The target is the ribosomal processing cysteine protease Prp from Cohnella.

Target sequence: MVTITIYRGRDDRIKRFSVTGHAMYDDPGKDIVCAGVSAITVGAVNAIEKLTGLVPEADMKSGWLSATAPQSEEAYRNDQVQLLLEGMIVGLESIVEQYRKHVKIKHALAKEGG

Starting antibody Fv, numbered sequentially along each chain: VH: QVQLQQSGADLVRPGASVKLSCTASGFDIFYSYIHWVKQRPEQGLEWIGRINSFLGNIKYAPKFQDKATLTADTSSNTAYLQLSSLTSEDTAVYYCGRINKDDSWGQGTTLTVSS VL: DIVMTQSQKLMSTSVGDRVSITCKASQIIVTNLAWYQQKPGQSPKPLIYLASTRHTGVPDRFTGSGSGTDFTLTINNVQSDDLADYFCLQYQILPFTFGAGTKLELK

Modelled complex:
């Protein structure tokens, strides 16, 4: 089971996301889900950096990814980050629609200040 | 325990190229941002760039874009900094490292470019 | 490029003193600021990340503070082992940039 967790603040803005679960199983459905989730989430991290110039804080290891939405004093850049992250979620939801046995999206409150 | 072991001191002639290595133990460089930093007494510390193989993400500071090439070999857990068209301005200590919460630095490699 | 200015190039102090080392960014950054200690012939030692979070093993007499453009490393109860160069790094916006450093020495 691949689990994506979206952490939102009380303002409903995305503060962080994490992806957990094992990559590269013998199960063909899991292999497709892992590849698709990785492409979408890695793509979002790279898109934020390239398109906004803001560097997400990202932590990675085998079967795990966590990324923190970067912030700017310029409100429009923060809005661009949010749009890219919402686009990521839409892409992930398309995978969930077809592979419910292998992937889920969870929503949680982000810790304030940290 | 985390360690970054860099290649030994090197003496090279102007116009040559050199490839400096940085071997990690205690963590997998495939999932890590490995940064490279140049240090000269008068210029201080300068960020050269970083590489993350998992993300397929390589970035350079503009002043090093045509000087430096970052690569990694995940099978040997080793990152590389190649410097081309060497001049006396490239004489420095070069560090590899991680930044932020997992911050760790290699011991540095002294490069001397001399006729 | 963001210029990180450490206006104090050299600071003289005594054991037991409280010192504050400043680092000013040429444009606003949020909290992605690190502090390093470096002694001659050694690689930089990480002290602080995210402006105020101490790295594991760093004594709590080292504190980081600030946001936006003004950041401070405070050393309480200075020890002789704390005599070194101190520099900041912003890692918010590419390219990442270092301050020129502040040398802390004994009176």
């Amino acid at each position: 089971m691949v689990t994506i967790t979206i952490y939102r603040g009380r303002d409903d803005r995305i503060k962080r996301f994490s992806v957990t679960g094992h990559a590269m199983y013998d199960d063909p459905g899991k292999d497709i889900v892992c590849a698709g989730v990785s492409a979408i989430t890695v793509g979002a991290v790279n898109a934020i950096e390239k398109l906004t110039g803001l560097v997400p804080e990202a932590d990675m290891k085998s079967g795990w990814l966590s990324a923190t939405a970067p912030q700017s004093e310029e409100a429009y850049r923060n809005d661009q980050v949010q749009l890219l992250l919402e686009g990521m979620i839409v892409g992930l939801e398309s995978i969930v629609e077809q592979y419910r046995k292998h992937v889920k999206i969870k929503h949680a409150l982000a810790k304030e200040g940290g | 325990q985390v360690q970054l072991q860099q290649s030994g001191a090197d003496l090279v002639r102007p116009g040559a190229s050199v490839k400096l290595s940085c071997t990690a133990s205690g963590f997998d460089i495939f999932y890590s941002y490995i940064h490279w930093v140049k240090q000269r007494p008068e210029q201080g510390l300068e960020w050269i760039g970083r590489i993350n193989s998992f993300l397929g993400n390589i970035k350079y500071a503009p002043k090093f874009q045509d000087k430096a090439t970052l690569t990694a070999d995940t099978s040997s857990n080793t990152a590389y900094l190649q410097l081309s068209s060497l001049t006396s301005e490239d004489t420095a200590v070069y560090y590899c490292g991680r930044i932020n919460k997992d911050d760790s630095w290699g011991q540095g490699t002294t490069l001397t470019v001399s006729s | 490029d963001i210029v990180m200015t450490q206006s104090q190039k050299l600071m003289s102090t005594s054991v037991g003193d409280r010192v504050s080392i400043t680092c000013k960014a040429s444009q606003i950054i949020v909290t992605n600021l690190a502090w390093y200690q470096q002694k001659p012939g050694q690689s930089p030692k990480p002290l602080i990340y995210l402006a105020s979070t101490r790295h594991t093993g760093v004594p709590d007499r080292f504190t980081g503070s600030g946001s936006g453009t003004d950041f401070t490393l405070t050393i309480n109860n200075v020890q002789s082992d704390d005599l070194a160069d101190y520099f900041c790094l912003q890692y918010q916006i590419l390219p990442f940039t270092f301050g020129a450093g502040t040398k802390l020495e004994l009176k």

All structures and effects described here were predicted by modelling, and none was measured in an experiment.

The first mutant combined three heavy-chain substitutions: Y to W at position 31, R to I at 50 and N to D at 52. Y31 lay against target M60, K61 and S62, R50 formed a salt bridge with target E49, and N52 grazed target M60. Predicted affinity decreased sharply, and the starting design remained the incumbent. No reliable binding mode emerged, so the loss could not be traced to a particular contact.

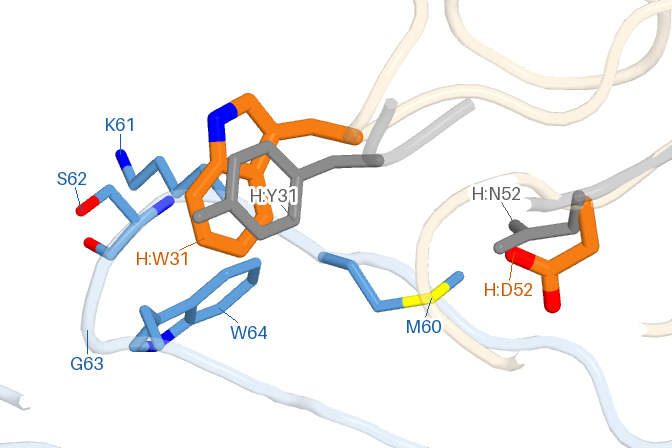
Heavy-chain Y to W at 31 and N to D at 52, overlaid on the incumbent's pose near target M60 to W64, with old side chains gray, new ones orange and target residues blue. Here and below, any dashes link polar atoms that lie close in one sampled model; the text counts only contacts that most of the models share.

The next mutant changed heavy-chain Y to A at position 31 and L to T at 55. While Y31 covered target M60 to S62, L55 nestled against target V42, V45 and M60 and made a backbone hydrogen bond to N46. The pair was predicted to be severely damaging. The complex could not be modelled with confidence, but both replacements were smaller and may have left the hydrophobic patch around target M60 poorly covered.

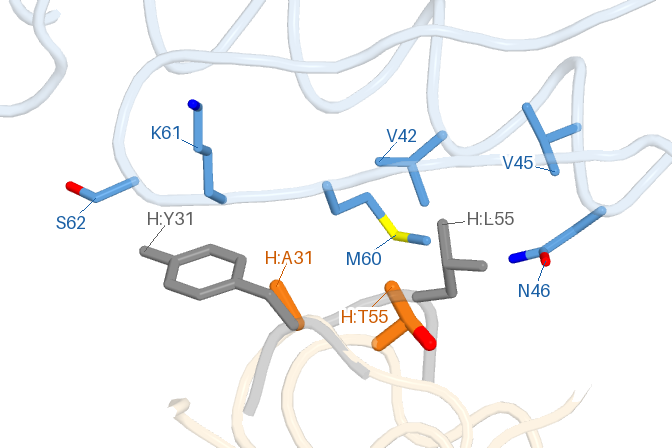
Heavy-chain L to T at 55 and Y to A at 31, overlaid on the incumbent's pose with target V42, V45, N46 and M60 to S62.

Heavy-chain F to W at position 54 was paired with light-chain V to A at 30. F54 rested on target V42 and M60, and V30 on target Q71. The modelled interface deteriorated greatly, again without a dependable pose. Tryptophan may have been too bulky for its site, although the shortened light-chain residue could also have been responsible.

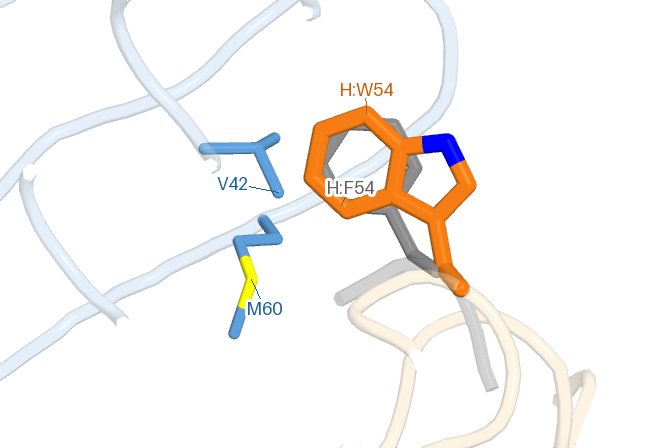
Heavy-chain F to W at 54, with target V42 and M60.

Another mutant made heavy-chain F to Y at position 54, the ring on target V42 and M60, and light-chain Q to L at 92, which only brushed target V55 and Q71. Predicted affinity increased, and this became the incumbent. Y54 preserved the aromatic contacts, and L92 formed a backbone-to-backbone hydrogen bond with target V55, though heavy-chain K59 lost its packing against target E49. Since that new bond did not involve the side chain, leucine may have helped by settling its loop against the target.

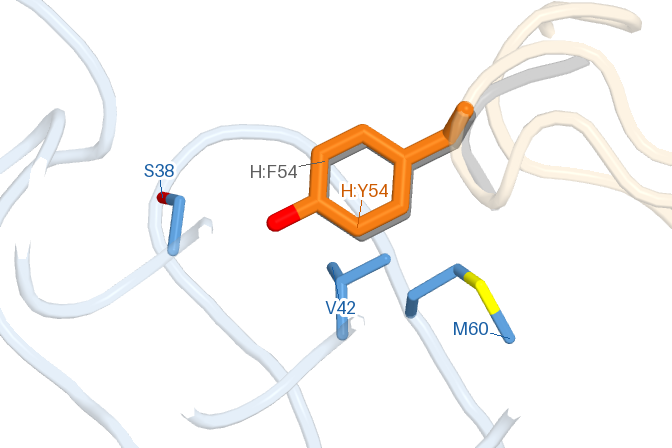
Heavy-chain F to Y at 54, with target S38, V42 and M60.

On this background came heavy-chain L to R at position 55 and N to R at 100, with light-chain L to Q at 50. L55 occupied the target's hydrophobic patch, N100 hydrogen-bonded to target E57, and light-chain L50 just reached the same glutamate. The combination was predicted to be highly damaging and yielded no trustworthy pose. Placing a charged arginine among target valines and a methionine was one plausible cause.

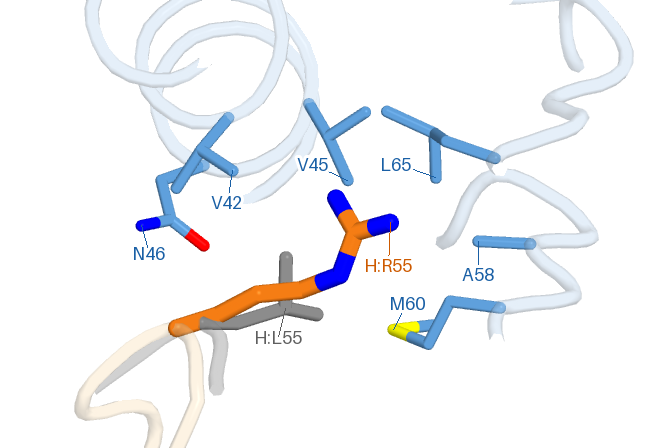
Heavy-chain L to R at 55, overlaid on the incumbent's pose with target V42, V45, N46, A58, M60 and L65.

Heavy-chain D to N at position 102 was tried with light-chain I to Y at 28 and Y to S at 91. D102 sat close to target D59, I28 touched target E73, and Y91 skimmed target V55 and E57. The modelled interface improved greatly, and all three substitutions entered the incumbent. N102 now hydrogen-bonded to target D59, Y28 lay against E73, and S91 kept a faint contact with V55. Replacing repulsion between two carboxylates with an amide hydrogen bond was the clearest explanation, though the other substitutions may have contributed.

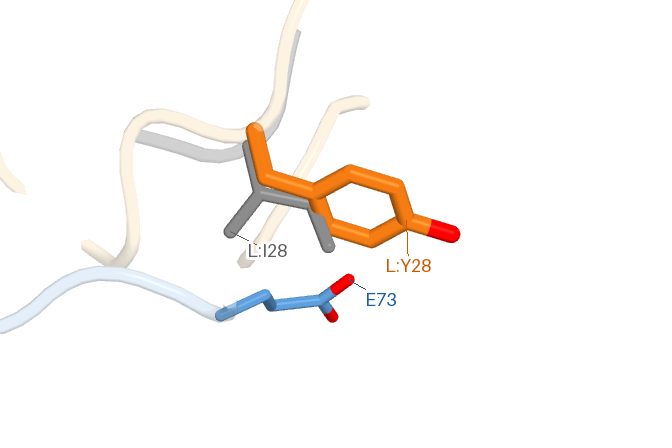
Light-chain I to Y at 28, with target E73.

The following mutant carried heavy-chain Y to F at position 31 and R to K at 50, plus light-chain L to S at 94. Y31 contacted target M60 to S62, R50 paired with target E49, and L94 leaned on target E49 and V55. Predicted affinity decreased. F31 and K50 kept their predecessors' interactions, but S94 hardly reached the target, and heavy-chain N57 lost its hydrogen bond to target N46. The missing leucine bulk was a likely contributor.

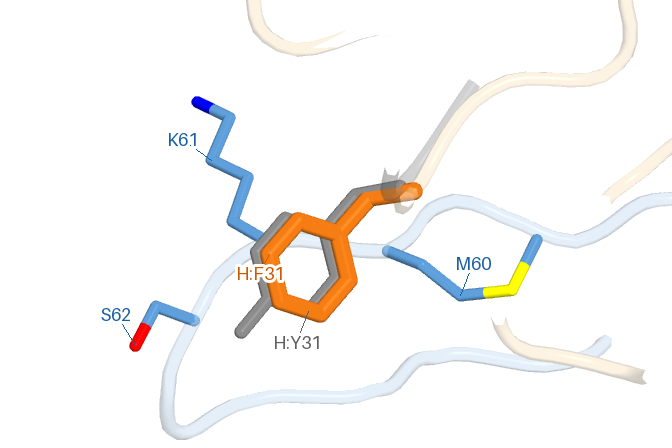
Heavy-chain Y to F at 31, with target M60, K61 and S62.

Next came heavy-chain Y to F at position 33 and light-chain S to N at 91. Both old residues were peripheral, Y33 near target V45, A58 and M60, and S91 near target V55. These substitutions were predicted to be damaging. The new side chains remained marginal, while light-chain V30 gained contact with target S72 and light-chain L94 lost contact with target E49. Such small shifts did not clearly explain the result.

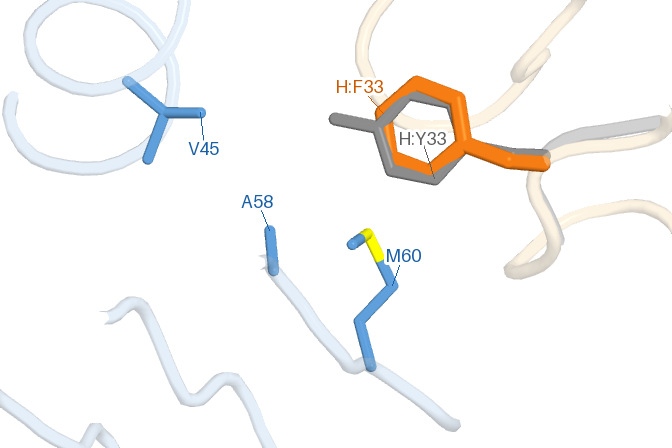
Heavy-chain Y to F at 33, with target V45, A58 and M60.

Heavy-chain N to S at position 100 accompanied light-chain V to Y at 30. N100 hydrogen-bonded to target E57, and V30 rested against target Q71. The modelled interface deteriorated. Yet S100 retained the hydrogen bond, and Y30 lay along target Q71 and S72 while hydrogen-bonding to the backbone of S72 and E73. The contacts offered no reason for the decline, a reminder that a richer network need not be a better one.

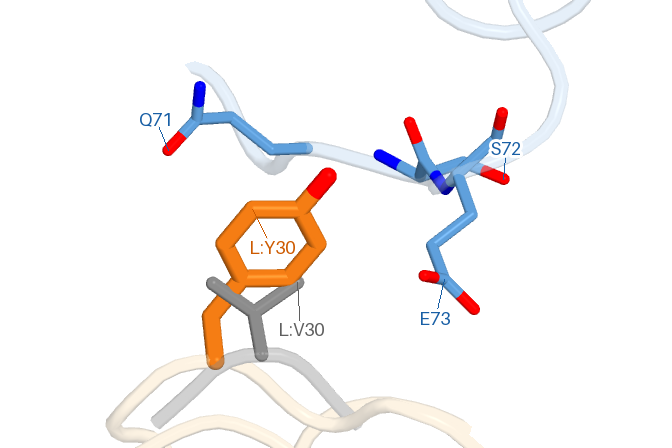
Light-chain V to Y at 30, with target Q71, S72 and E73.

A further mutant introduced heavy-chain I to V at position 29 and N to T at 57, with light-chain V to T at 30. I29 had no stable target contact, N57 hydrogen-bonded to target N46 and E49, and V30 touched target Q71. The set was predicted to be advantageous and became the incumbent. V29 stayed out of contact, T57 gave up the hydrogen bonds, T30 still met target Q71, and light-chain L94 lost its packing against target E49. The gain was not evident from these contacts, although threonine, shaped like valine but more polar, may have suited the target's polar loop.

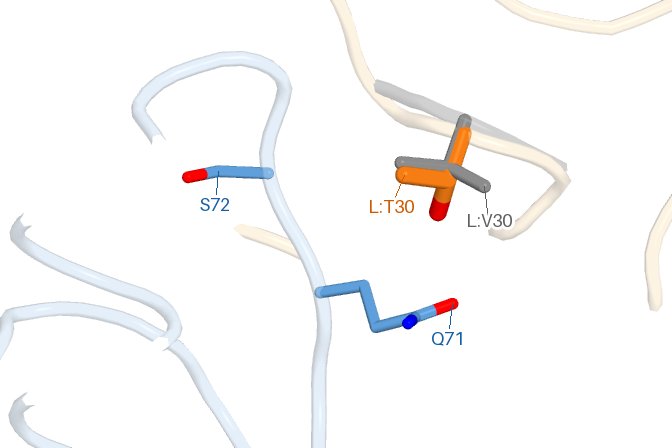
Light-chain V to T at 30, with target Q71 and S72.

Three heavy-chain substitutions followed: L to I at position 55, T to N at 57 and N to R at 100. L55 contacted target V42, V45, N46 and M60, T57 grazed target N46, and N100 lay against target E57 and hydrogen-bonded to it. Predicted affinity fell. I55 lost target V45, and R100 touched E57 without a hydrogen bond or salt bridge. Those losses may have outweighed the restored bonds from N57 to target N46 and E49 and a new contact between heavy-chain Y33 and target M60.

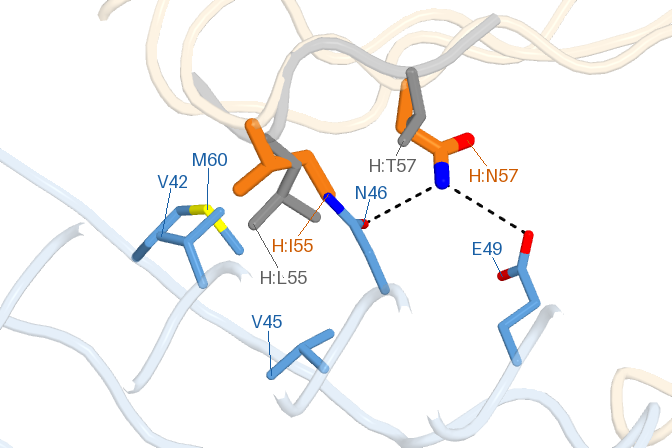
Heavy-chain L to I at 55 and T to N at 57, with target V42, V45, N46, E49 and M60.

Heavy-chain N to Q at position 52 was combined with light-chain S to G at 91. N52 made only glancing contact with target M60, as did S91 with target V55. The modelled interface deteriorated. Both contacts stayed slight, and heavy-chain Y33 gained packing against target M60, so the cause was unclear. Glycine may have made the light-chain loop too flexible.

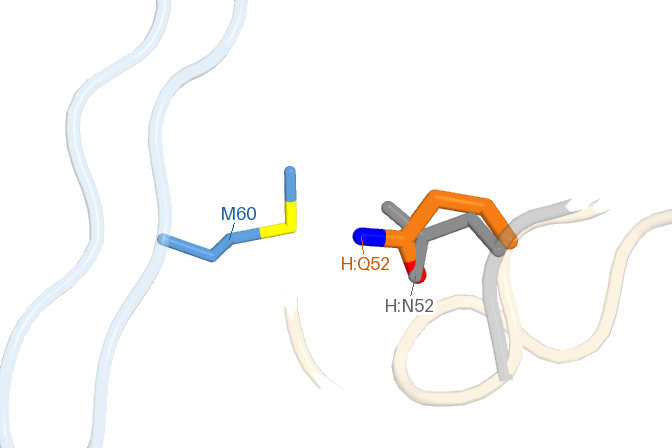
Heavy-chain N to Q at 52, with target M60.

Two aromatic sites were then changed, heavy-chain Y to Q at position 31 and light-chain F to Y at 96. Y31 covered target M60 to S62, and F96 pressed against target V55. The mutant was predicted to be damaging. Both new residues made only weak contact. Heavy-chain Y54 gained packing and a hydrogen bond at the target G63 backbone, while heavy-chain L55 traded target M60 for L65. The added polarity probably suited the hydrophobic M60 and V55 less well.

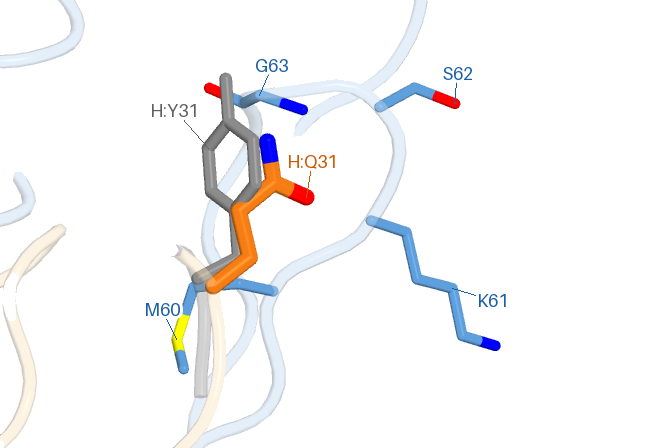
Heavy-chain Y to Q at 31, with target M60 to G63.

In the light chain, T to Y at position 30, S to V at 91 and L to F at 92 were made together. T30 touched target Q71, S91 brushed target V55, and L92 lay against target L54 while holding the backbone bond to V55. Predicted affinity decreased steeply. Y30 again reached target Q71 to E73, and V91 remained marginal. F92 contacted target L54 and Q71 but lost the backbone bond, and heavy-chain N102 lost its bond to target D59. The larger side chains may have pushed these polar partners out of alignment.

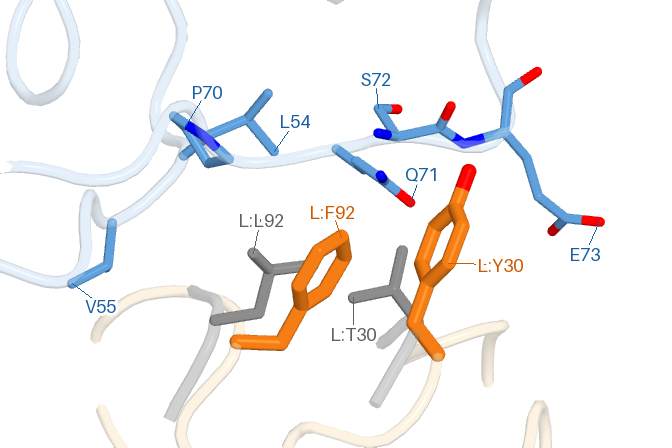
Light-chain L to F at 92 and T to Y at 30, with target L54, V55 and P70 to E73.

Heavy-chain Y to F at position 33 and N to T at 102 were joined by light-chain L to W at 92. Y33 now rested on target A58, N102 bonded to target D59, and L92 engaged target L54 and V55. The modelled interface deteriorated severely. F33 moved onto target M60, T102 made no stable contact, and light-chain T30 left target Q71. W92, like phenylalanine before it, touched target L54 and Q71 without the V55 backbone bond. Losing the same hydrogen bonds as the previous mutant suggested that they mattered.

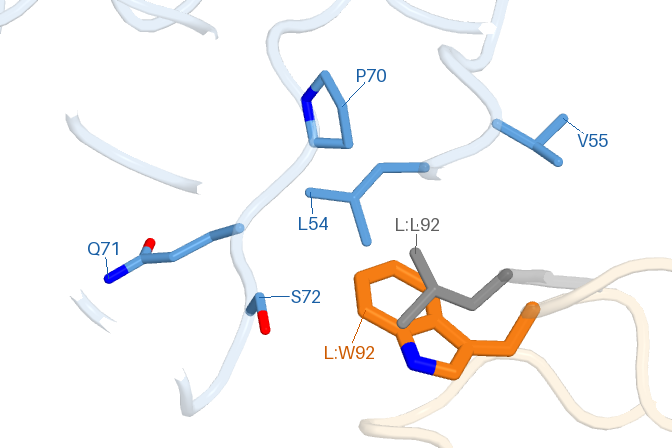
Light-chain L to W at 92, with target L54, V55 and P70 to S72.

Heavy-chain R to T at position 50 was tested alongside light-chain T to Q at 30. R50 formed a salt bridge with target E49, and T30 contacted target Q71. The pair was predicted to be tolerated, with essentially no change, and the incumbent was kept. T50 lost touch with the target, whereas Q30 added a hydrogen bond to the Q71 backbone and light-chain L94 regained target E49. Either the salt bridge contributed little or these gains offset it.

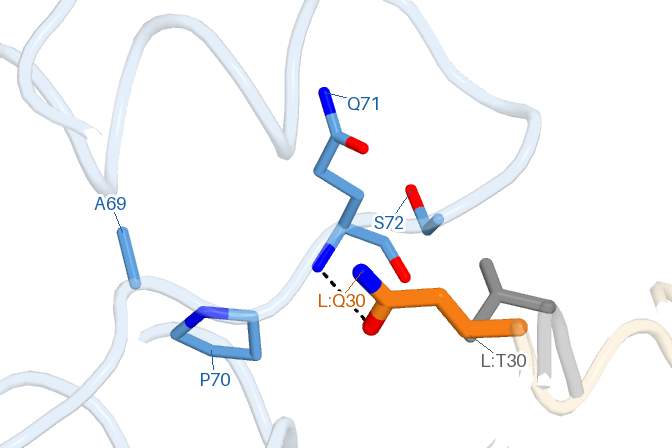
Light-chain T to Q at 30, with target A69 to S72.

The heavy chain next received N to S at position 52 and N to D at 102. N52 skimmed target M60, and N102 hydrogen-bonded to target D59. Predicted affinity decreased. S52 remained peripheral and heavy-chain Y33 gained contact with target M60, but D102 once more set a negative charge beside target D59. This supported the earlier inference that a neutral amide fitted better there.

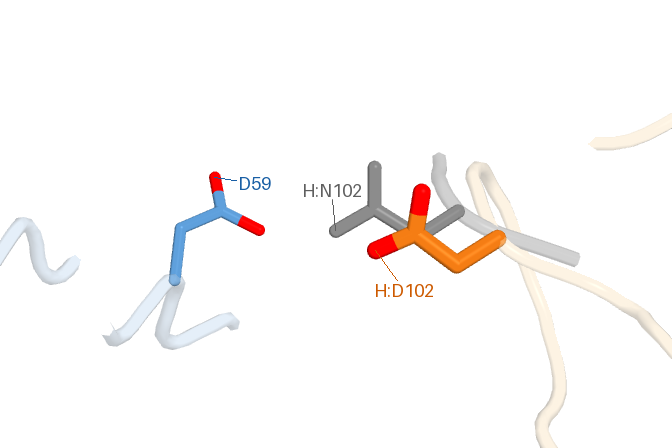
Heavy-chain N to D at 102, with target D59.

Heavy-chain L to Y at position 55 and K to A at 101 were combined with light-chain L to F at 94. L55 sat among target V42, V45 and M60, K101 only grazed target E57 and D59, and L94 rested on target V55. The substitutions were predicted to be strongly damaging, and the antibody shifted on the target. Y55 now lay against target P56 and E57 and bonded to the V55 and E57 backbone, A101 met target E49 with packing and a backbone bond, and F94 brushed target A58 and D59. Heavy-chain Y31 lost target K61, and light-chain L92 lost target L54. The larger rings may not have fitted the leucine sites in the original orientation.

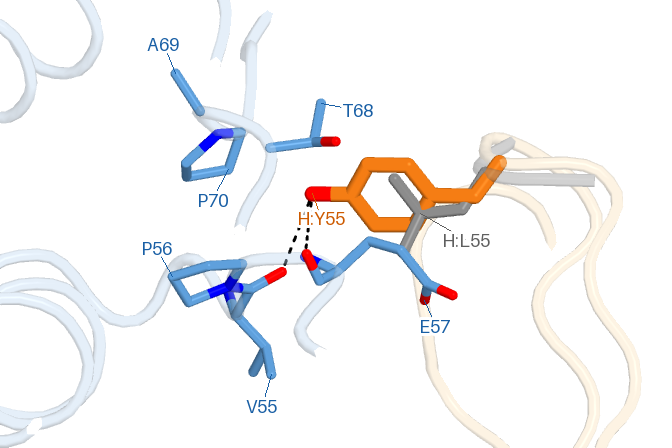
Heavy-chain L to Y at 55, with the old binder overlaid on the new pose near target V55 to E57 and T68 to P70.

The incumbent thus stood as the best design, with a confidently modelled interface and a large predicted gain over the start. Its heavy chain carried I to V at position 29, F to Y at 54, N to T at 57 and D to N at 102. Its light chain carried I to Y at 28, V to T at 30, Y to S at 91 and Q to L at 92.

Best design: VH: QVQLQQSGADLVRPGASVKLSCTASGFDVFYSYIHWVKQRPEQGLEWIGRINSYLGTIKYAPKFQDKATLTADTSSNTAYLQLSSLTSEDTAVYYCGRINKNDSWGQGTTLTVSS VL: DIVMTQSQKLMSTSVGDRVSITCKASQYITTNLAWYQQKPGQSPKPLIYLASTRHTGVPDRFTGSGSGTDFTLTINNVQSDDLADYFCLQSLILPFTFGAGTKLELK

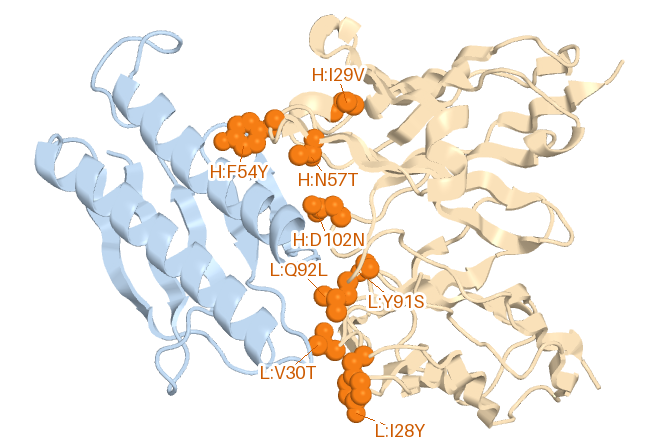
The whole final complex, with the target pale blue, the binder pale orange and side chains that differ from the start as orange spheres.

Although substitutions were always tested in groups, the predictions favored well-fitted coverage of two hydrophobic patches. Target V42, V45 and M60, spanning a helix and a strand, were best served by leucine at heavy-chain 55 and tyrosines at heavy-chain 31 and 54. Target L54 and V55 suited the light-chain aliphatic residues L92, I93 and L94, together with F96 and the backbone bond from position 92.

At the acidic target residues E57 and D59, the predictions favored asparagines at heavy-chain 100 and 102. Heavy-chain R50 and K59 paired with target E49, though R50 appeared replaceable. Light-chain Y28 and a threonine or possibly glutamine at 30 suited the target's Q71 to E73 loop. The models argued against a negative charge beside target D59, replacing heavy-chain L55, and aromatic rings at light-chain 30 or 92, even where those rings added contacts.